# Mutating a minibinder against a YhcH/YjgK/YiaL family protein

The target is a YhcH/YjgK/YiaL family protein from Erysipelotrichaceae.

Target sequence: MITGKLKDLNRYIGINKNLDIAIAYIQKEEWRNAPMGETPVAGQHVLLRRFDCKTVSSEEKPFEGHQVYGDIQLLVKGNEIVEYTDLLHTKALNEYQKEDDFQEYQGTALGSFLLEEDSFAICFPEDLHKPDITHVSTKVEKAVIKFMIEEGETYGLSGN

Starting binder sequence: MTREEIREALENARSVEEMAEFVKKLAKELGSLEEAFELAEELVEFGSAVLLERARRQIQRELQ

Here is the predicted structure of the unmutated complex.
């Protein structure tokens, strides 16, 4: 789990090839005005999802996790609390849903942070997270960038 | 879309997947997923309300 200010996002280049593509895309600011729904940034390797939602209290929703994609959580409008945890402090509530790359977990938060319009949160598959938390329910406008964890093969042929 | 067209589409949806696709279409026209749900919940008849709630949960899984 990595969180910080958008101005410092370039510090995290070099961790994952698809994350690098996502970071470069975020720096162009096009995500702020992108249409609702899913926009391919780089085929199926990097996707932008734009949507709005109502925030809830922490006890109203479980943690979530993914296996194929990591997330970059961004806010176009509003602020929210994101809680995070791990597999050691949780139990799965259901089986992994391959079609949605999605699983829910019940357990104890290890920490939380404020996500604002000038900040980001990068969630890898091991980072179980609970976004969209506020004390008093409000509407937020979100951008979630999915980056595929598997980078694919090195494009050099062995022995040539 | 008109309110009458929206009522008809909500009544005609036969699966969670059809309902979710309709709500996503409505959300694109309105520019808001929450406004689409508010309008659909206002216009949905009793026989389709459960399907609409299941569609909400499916859309939430797909977006997160």
């Amino acid at each position: 789990m990595i969180t910080g200010k958008l101005k410092d996002l370039n510090r995290y280049i070099g961790i994952n090839k698809n994350l690098d593509i996502a970071i470069a895309y975020i720096q162009k600011e096009e995500w702020r005005n992108a249409p609702m729904g899913e926009t391919p940034v780089a085929g199926q390797h990097v996707l932008l999802r734009r949507f709005d939602c109502k925030t809830v209290s922490s006890e109203e929703k479980p943690f979530e996790g993914h296996q194929v994609y990591g997330d970059i959580q961004l806010l176009v409008k509003g602020n929210e609390i994101v809680e995070y945890t791990d597999l050691l402090h949780t139990k799965a509530l259901n089986e992994y849903q391959k079609e949605d790359d999605f699983q829910e977990y019940q357990g104890t938060a290890l920490g939380s942070f404020l996500l604002e319009e000038d900040s980001f949160a990068i969630c890898f598959p091991e980072d179980l997270h609970k976004p969209d938390i506020t004390h008093v329910s409000t509407k937020v406008e979100k951008a979630v960038i999915k980056f595929m964890i598997e980078e694919g093969e090195t494009y050099g042929l062995s022995g040539n | 879309m008109t309110r009458e067209e929206i009522r008809e589409a909500l009544e005609n949806a036969r699966s969670v997947e059809e309902m979710a696709e309709f709500v996503k279409k409505l959300a694109k026209e309105l520019g808001s997923l929450e406004e689409a749900f508010e309008l659909a919940e206002e216009l949905v008849e009793f026989g389709s309300a459960v399907l609409l709630e299941r569609a909400r949960r499916q859309i939430q899984r797909e977006l997160q």

Every effect described here is judged from a predicted complex, so both structures and outcomes are computed rather than measured.

## 1. What happens on changing binder lysine 28 to glutamate?

The mutation is computed to be strongly unfavorable. Lys28, in helix 2, only grazes the target's Met36, yet with its charge reversed the binder cannot be placed reliably on the target. So slight a contact does not explain so large an effect. The starting design remains the template, the sequence on which variants are built.

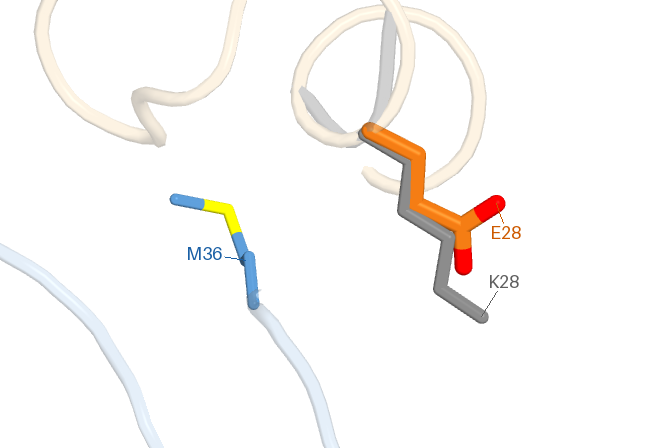
Binder lysine 28 (gray) to glutamate (orange), overlaid on the template's pose beside target Met36 (blue). Only one of the repeated predictions is pictured each time, with dashes for its possible hydrogen bonds; the description keeps to bonds found in a majority of the models.

## 2. What does changing binder glutamine 64 to arginine do?

This change is computed to be favorable. At the binder's C-terminus, Gln64 lies against target Glu64, hydrogen-bonds to target Asp132, and makes backbone hydrogen bonds to target His66 and Lys146. Arginine keeps the packing and backbone bonds, forms a salt bridge with Asp132, and reaches target Phe51. Its charge and length probably gain more than is lost by approaching the target's positive Lys61. Arg64 joins the template.

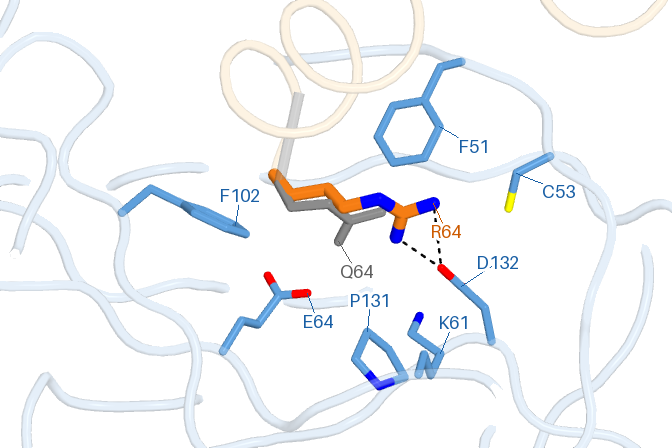
Binder glutamine 64 to arginine, with target Phe51, Lys61, Glu64 and Asp132.

## 3. How does the binder fare with serine 32 to histidine and glutamate 34 to valine?

The pair is computed to be highly unfavorable and is set aside. Ser32, in the loop before helix 3, hydrogen-bonds to target Asp52 and Lys139, whereas the bulkier histidine merely brushes them. In helix 3, Val34 keeps the backbone bond to Asp52 and extends its packing to target Lys54 and Lys139. The lost serine bonds are a plausible cause, although this variant cannot separate the mutations.

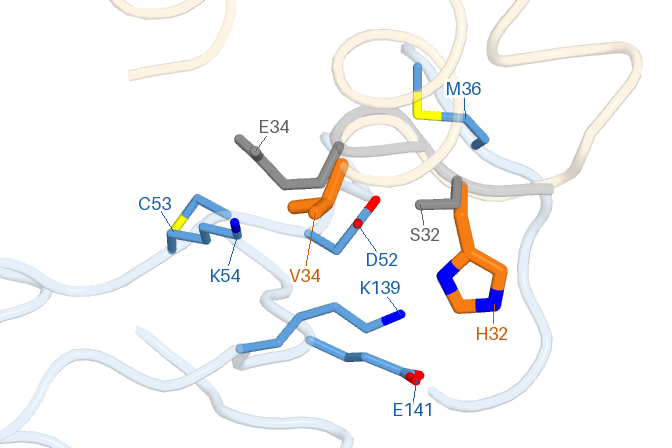
Binder serine 32 to histidine and glutamate 34 to valine, with target Asp52, Cys53, Lys54 and Lys139.

## 4. What about binder lysine 24 to methionine with glutamate 34 to methionine?

Together they are computed to be favorable, and both enter the template. Lys24 in helix 2 has no lasting contact, while Met24 rests against target Met36. Met34 preserves glutamate's backbone bond to target Asp52 and its packing with target Asp52 and Cys53, and adds target Lys54 and Lys139. Flexible, nonpolar methionine may suit both another methionine and the hydrocarbon stems of lysines, but neither mutation can be credited alone.

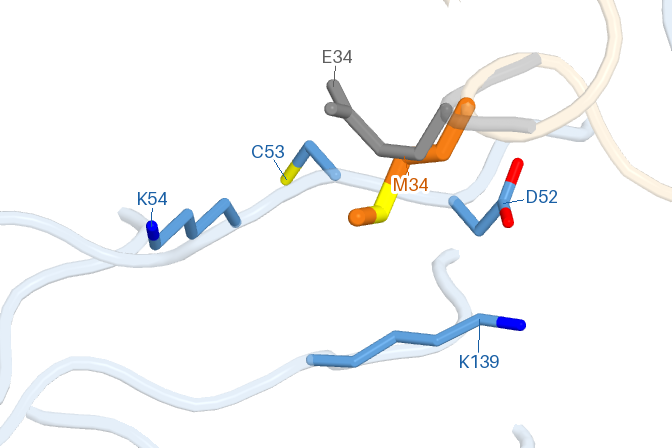
Binder glutamate 34 to methionine, with target Asp52, Cys53, Lys54 and Lys139.

## 5. What follows from mutating binder serine 32 to proline?

Proline is computed to be very unfavorable, so serine stays. The template's Ser32 hydrogen-bonds to target Asp52, while the variant has no trustworthy bound arrangement. Proline lacks both a hydroxyl and a backbone NH, and it restricts the chain's shape, so it may remove the bond and distort the turn into helix 3.

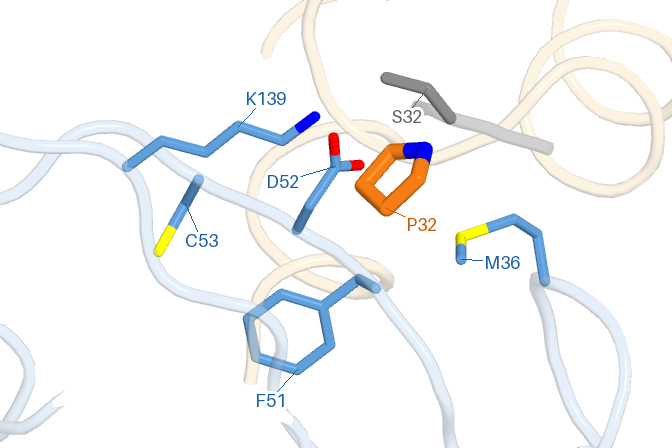
Binder serine 32 to proline, overlaid on the template's pose near target Met36, Asp52 and Lys139.

## 6. How do binder lysine 28 to arginine and glutamate 62 to arginine perform?

The combination is computed to be favorable. Glu62 in helix 4 holds a negative charge near target Asp100. Arginine replaces that likely repulsion with a salt bridge and packing, and retains the backbone bond to target Arg49. Meanwhile, binder Arg28 contacts target Pro35 as well as Met36, which lysine already touched. Better charge matching is an appealing explanation, though either mutation may contribute. Both are carried forward.

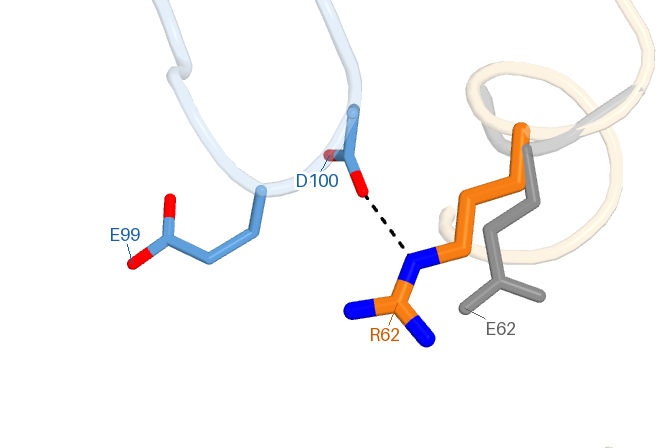
Binder glutamate 62 to arginine, with target Glu99 and Asp100.

## 7. What is the effect of binder arginine 62 to proline?

It is computed to be sharply unfavorable, and the template keeps Arg62. The backbone bond to target Arg49 survives, but the salt bridge and packing with target Asp100 disappear. Binder Arg64 also loses contact with target Phe51, which suggests that proline disturbs the end of helix 4 besides removing a useful charge.

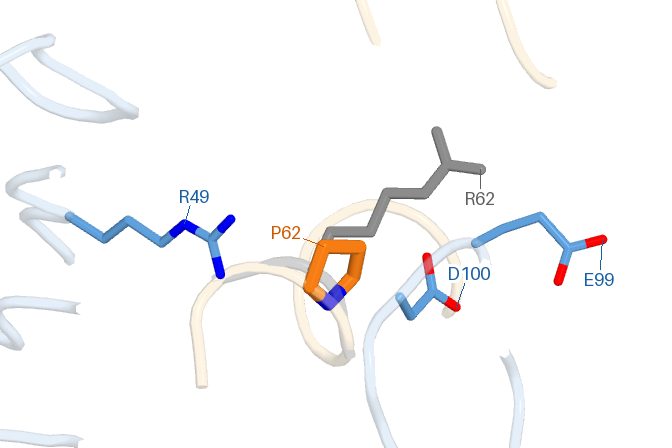
Binder arginine 62 to proline, with target Arg49, Glu99 and Asp100.

## 8. How does binder serine 32 to glycine compare with the template?

Glycine is computed to be unfavorable and is not adopted. The loop's hydrogen bond to target Asp52 gives way to faint contact with that residue and target Met36. Glycine adds no bulk, so crowding is an unlikely cause; the missing hydroxyl or a looser loop is more plausible.

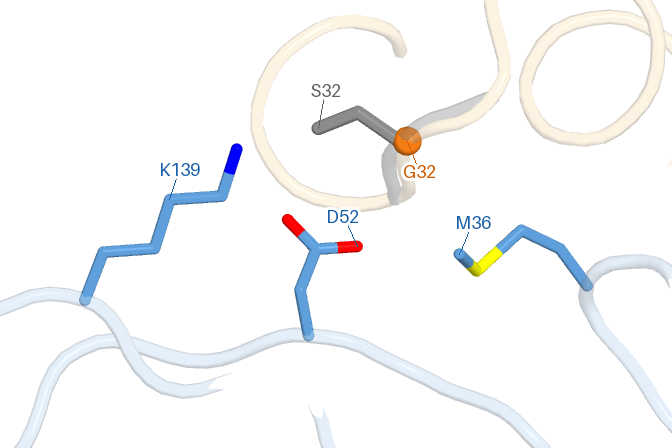
Binder serine 32 to glycine, with target Met36, Asp52 and Lys139.

## 9. What comes of binder serine 32 to valine plus arginine 62 to asparagine?

This variant is computed to be unfavorable by a wide margin and is dropped. Its placement on the target is too uncertain to read contacts from. Valine lacks the hydroxyl of Ser32, which bonds to target Asp52, and neutral asparagine cannot reproduce the salt bridge to target Asp100. Two separate anchors may therefore be compromised at once.

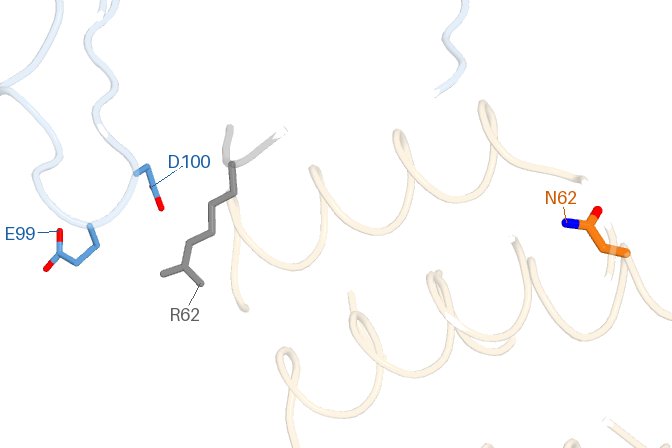
Binder arginine 62 to asparagine, overlaid on the template's pose with target Glu99 and Asp100.

## 10. What do binder arginine 28 to alanine and leucine 33 to isoleucine do?

Their joint effect is computed to be unfavorable, leaving the template unchanged. The short Ala28 gives up arginine's contacts with target Pro35 and Met36, and binder Ala27 also parts from Met36. Ile33 in helix 3 keeps the backbone bond to target Asp52 and adds packing with target Met36 and Phe51. That gain apparently fails to offset the losses along helix 2.

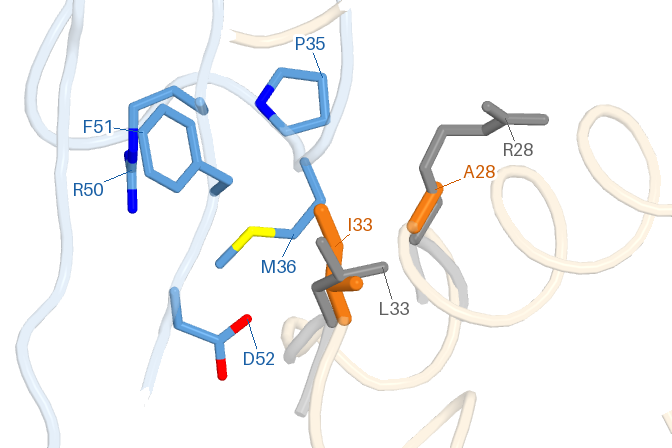
Binder arginine 28 to alanine and leucine 33 to isoleucine, with target Pro35, Met36, Phe51 and Asp52.

## 11. How does the binder respond to changing arginine 61 to lysine?

The swap is computed to be about neutral. Like arginine, lysine at this helix 4 position forms a salt bridge with target Asp100 and lies against it and target Phe102, so either positive side chain seems to serve. An added hydrogen bond to target Gln97 brings no clear benefit, and Arg61 stays.

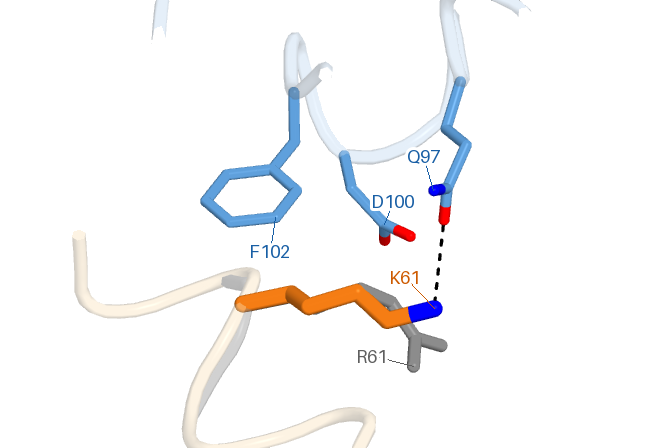
Binder arginine 61 to lysine, with target Gln97, Asp100 and Phe102.

## 12. What happens with binder arginine 61 to histidine and leucine 63 to alanine?

These helix 4 mutations are computed to be unfavorable as a pair, and neither is kept. His61 still touches target Asp100 and Phe102 and bonds to target Gln97, but this mostly uncharged side chain forms no salt bridge. Leu63 spans target Gly37, Arg49 and Phe51, of which alanine reaches only Phe51. The lost charge, the reduced packing or both could be responsible.

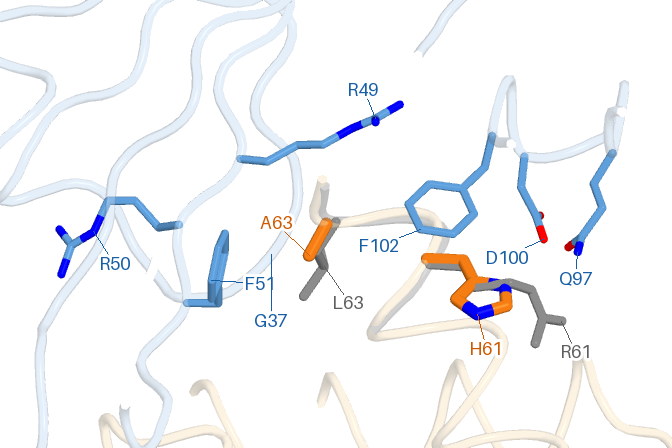
Binder arginine 61 to histidine and leucine 63 to alanine, with target Gly37, Arg49, Phe51, Asp100 and Phe102.

## 13. What about binder leucine 63 to lysine?

Lysine is computed to be strongly unfavorable, so Leu63 remains. It keeps contact with target Phe51 but loses target Gly37 and Arg49. Next door, binder Arg64 loses its packing with Phe51 and its backbone bond to target His66. A positive charge probably sits poorly in this partly nonpolar site near Arg49 and may unsettle the binder's tail.

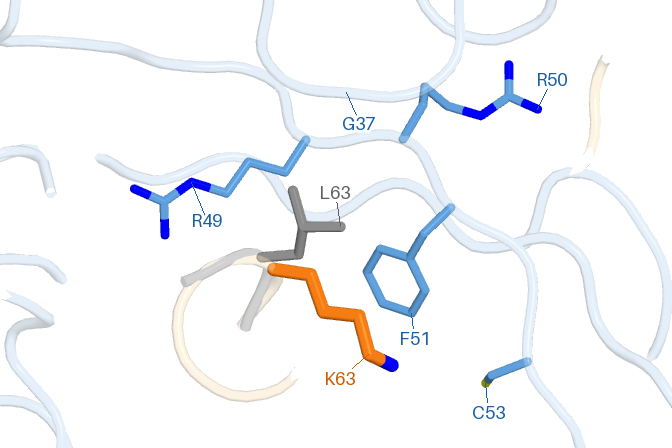
Binder leucine 63 to lysine, with target Gly37, Arg49 and Phe51.

## 14. How do binder leucine 33 to isoleucine and leucine 63 to glutamine fare?

The result is computed to be roughly neutral, and the template stands. Gln63 keeps only target Phe51 among leucine's partners, while Ile33 adds target Met36 and Phe51. Binder Arg64 gains a backbone bond to target Arg49, a salt bridge to target Asp100 and packing with target Phe102. Binder Ala27, Met34 and Arg61 lose target Met36, Lys54 and Phe102, respectively. These changes seem to balance, so leucine's broader packing is not indispensable.

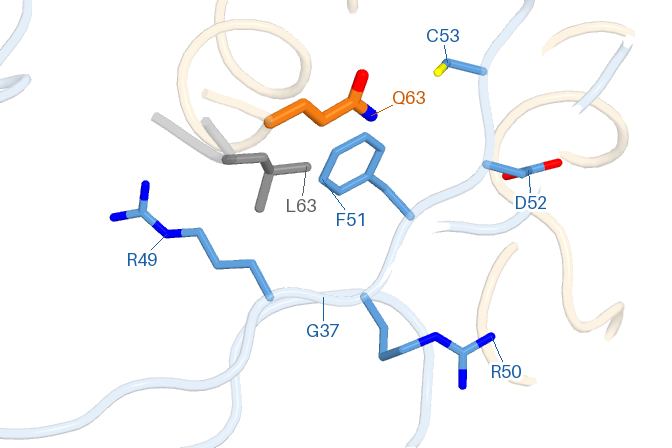
Binder leucine 63 to glutamine, with target Gly37, Arg49 and Phe51.

## 15. What results from binder leucine 33 to tryptophan with leucine 63 to methionine?

This pairing is computed to be highly unfavorable and is discarded. Met63 retains leucine's partners, and Trp33 adds target Met36 and Phe51 while keeping its backbone bond to target Asp52. However, binder Met24 and Ala27 lose Met36, and binder Arg28 loses target Pro35. The large indole ring may push helix 2 away, though its effect is not isolated.

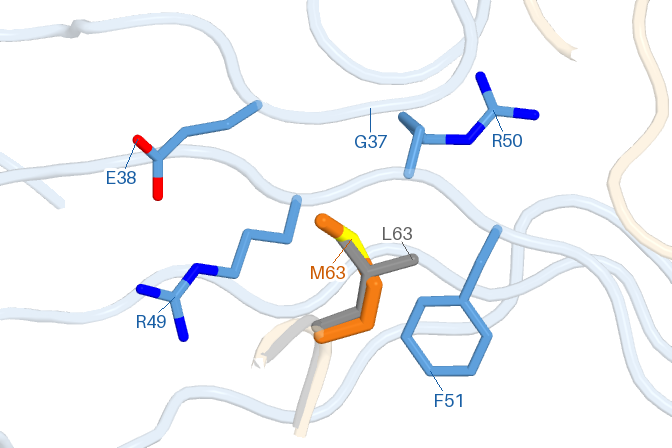
Binder leucine 63 to methionine, with target Gly37, Arg49 and Phe51.

## 16. What is the effect of binder glutamate 29 to aspartate and methionine 34 to glutamate?

It is computed to be essentially neutral, and neither mutation is adopted. Position 29 in helix 2 has no persistent contact either way. Glu34 keeps the backbone bond to target Asp52 but stops packing with target Lys54 and Lys139, and binder Arg28 loses target Pro35. Polar contacts may compensate: binder Ser32 bonds to Lys139, and binder Glu38 forms a salt bridge with Lys54.

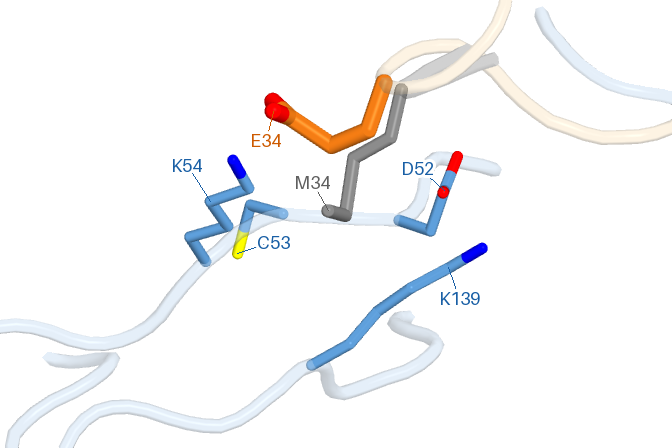
Binder methionine 34 to glutamate, with target Asp52, Cys53, Lys54 and Lys139.

## 17. How does the binder do with leucine 33 to valine and methionine 34 to isoleucine?

The variant is computed to be on a par with the template, which is retained. Both positions keep their backbone bonds to target Asp52, and Ile34 matches methionine's packing partners. Val33 picks up target Met36 and Phe51, while binder Ala27 loses Met36. Because these bonds use the backbone, the start of helix 3 may accept several medium-sized side chains.

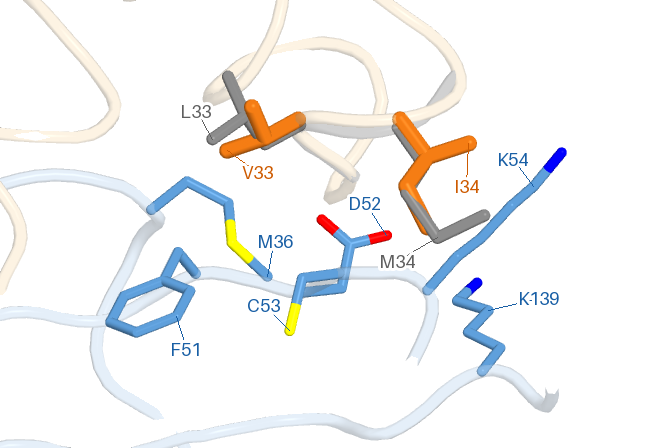
Binder leucine 33 to valine and methionine 34 to isoleucine, with target Met36, Phe51, Asp52 and Lys54.

## 18. What do binder alanine 27 to proline and arginine 64 to glutamate bring?

Together they are computed to be very unfavorable and are not kept. Binder Glu64 retains the backbone bonds to target His66 and Lys146, but trades the salt bridge for a negative charge near the target's Asp132 and Glu64. Pro27 still touches target Met36, yet binder Met24 and Arg28 lose their packing. Charge repulsion and a distorted helix 2 could each contribute.

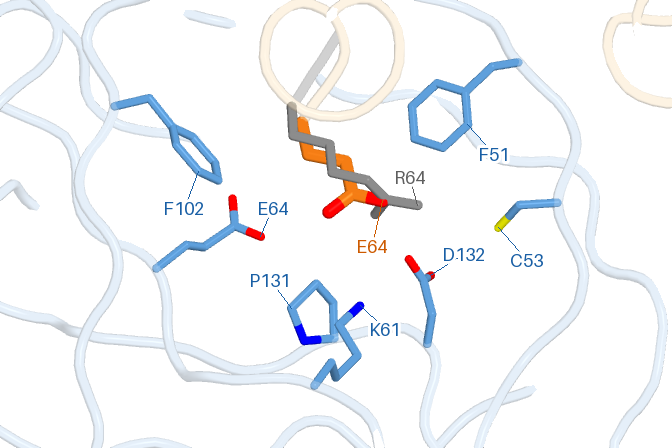
Binder arginine 64 to glutamate, with target Phe51, Lys61, Glu64 and Asp132.

## Which design comes out best?

Variant 6 is the best, computed to be far more favorable than the start, with a confidently predicted interface. It carries lysine 24 to methionine, lysine 28 to arginine, glutamate 34 to methionine, glutamate 62 to arginine and glutamine 64 to arginine.

Final binder sequence: MTREEIREALENARSVEEMAEFVMKLARELGSLMEAFELAEELVEFGSAVLLERARRQIQRRLR

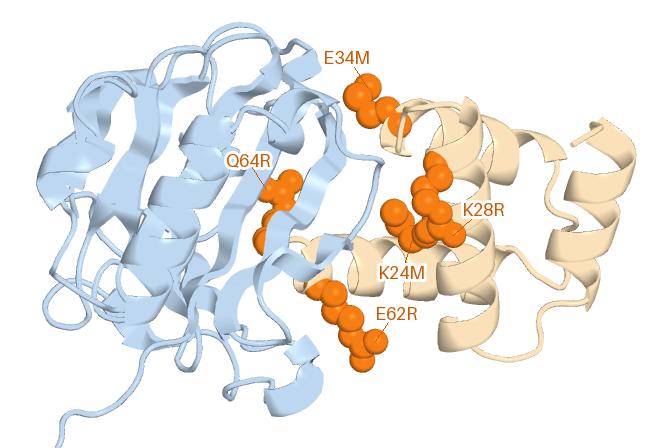
The final complex, with the target in pale blue, the binder in pale orange and side chains that differ from the start as orange spheres.

## What does this target want from a binder?

At the binder's C-terminal end, the predictions favor positive side chains: arginine or lysine at 61 and arginine at 62 for target Asp100, and arginine at 64 for target Asp132. Between them, Leu63 fits against target Gly37, Arg49 and Phe51, although uncharged glutamine is tolerated there alongside Ile33.

Around the start of helix 3, they favor a small, hydrogen-bonding serine at 32 and backbone bonds from 33 and 34, all directed at target Asp52. A medium-sized aliphatic residue suits binder position 33, while 34 accepts methionine, isoleucine or glutamate in the combinations tried. In helix 2, the favored design sets Met24, Ala27 and Arg28 against the target's Pro35 and Met36 patch.

The predictions argue against replacing binder Ser32, and against glutamate at 28, proline at 62 or lysine at 63. Evidence from paired mutations also cautions against acidic residues at 62 and 64, proline at 27 and tryptophan at 33.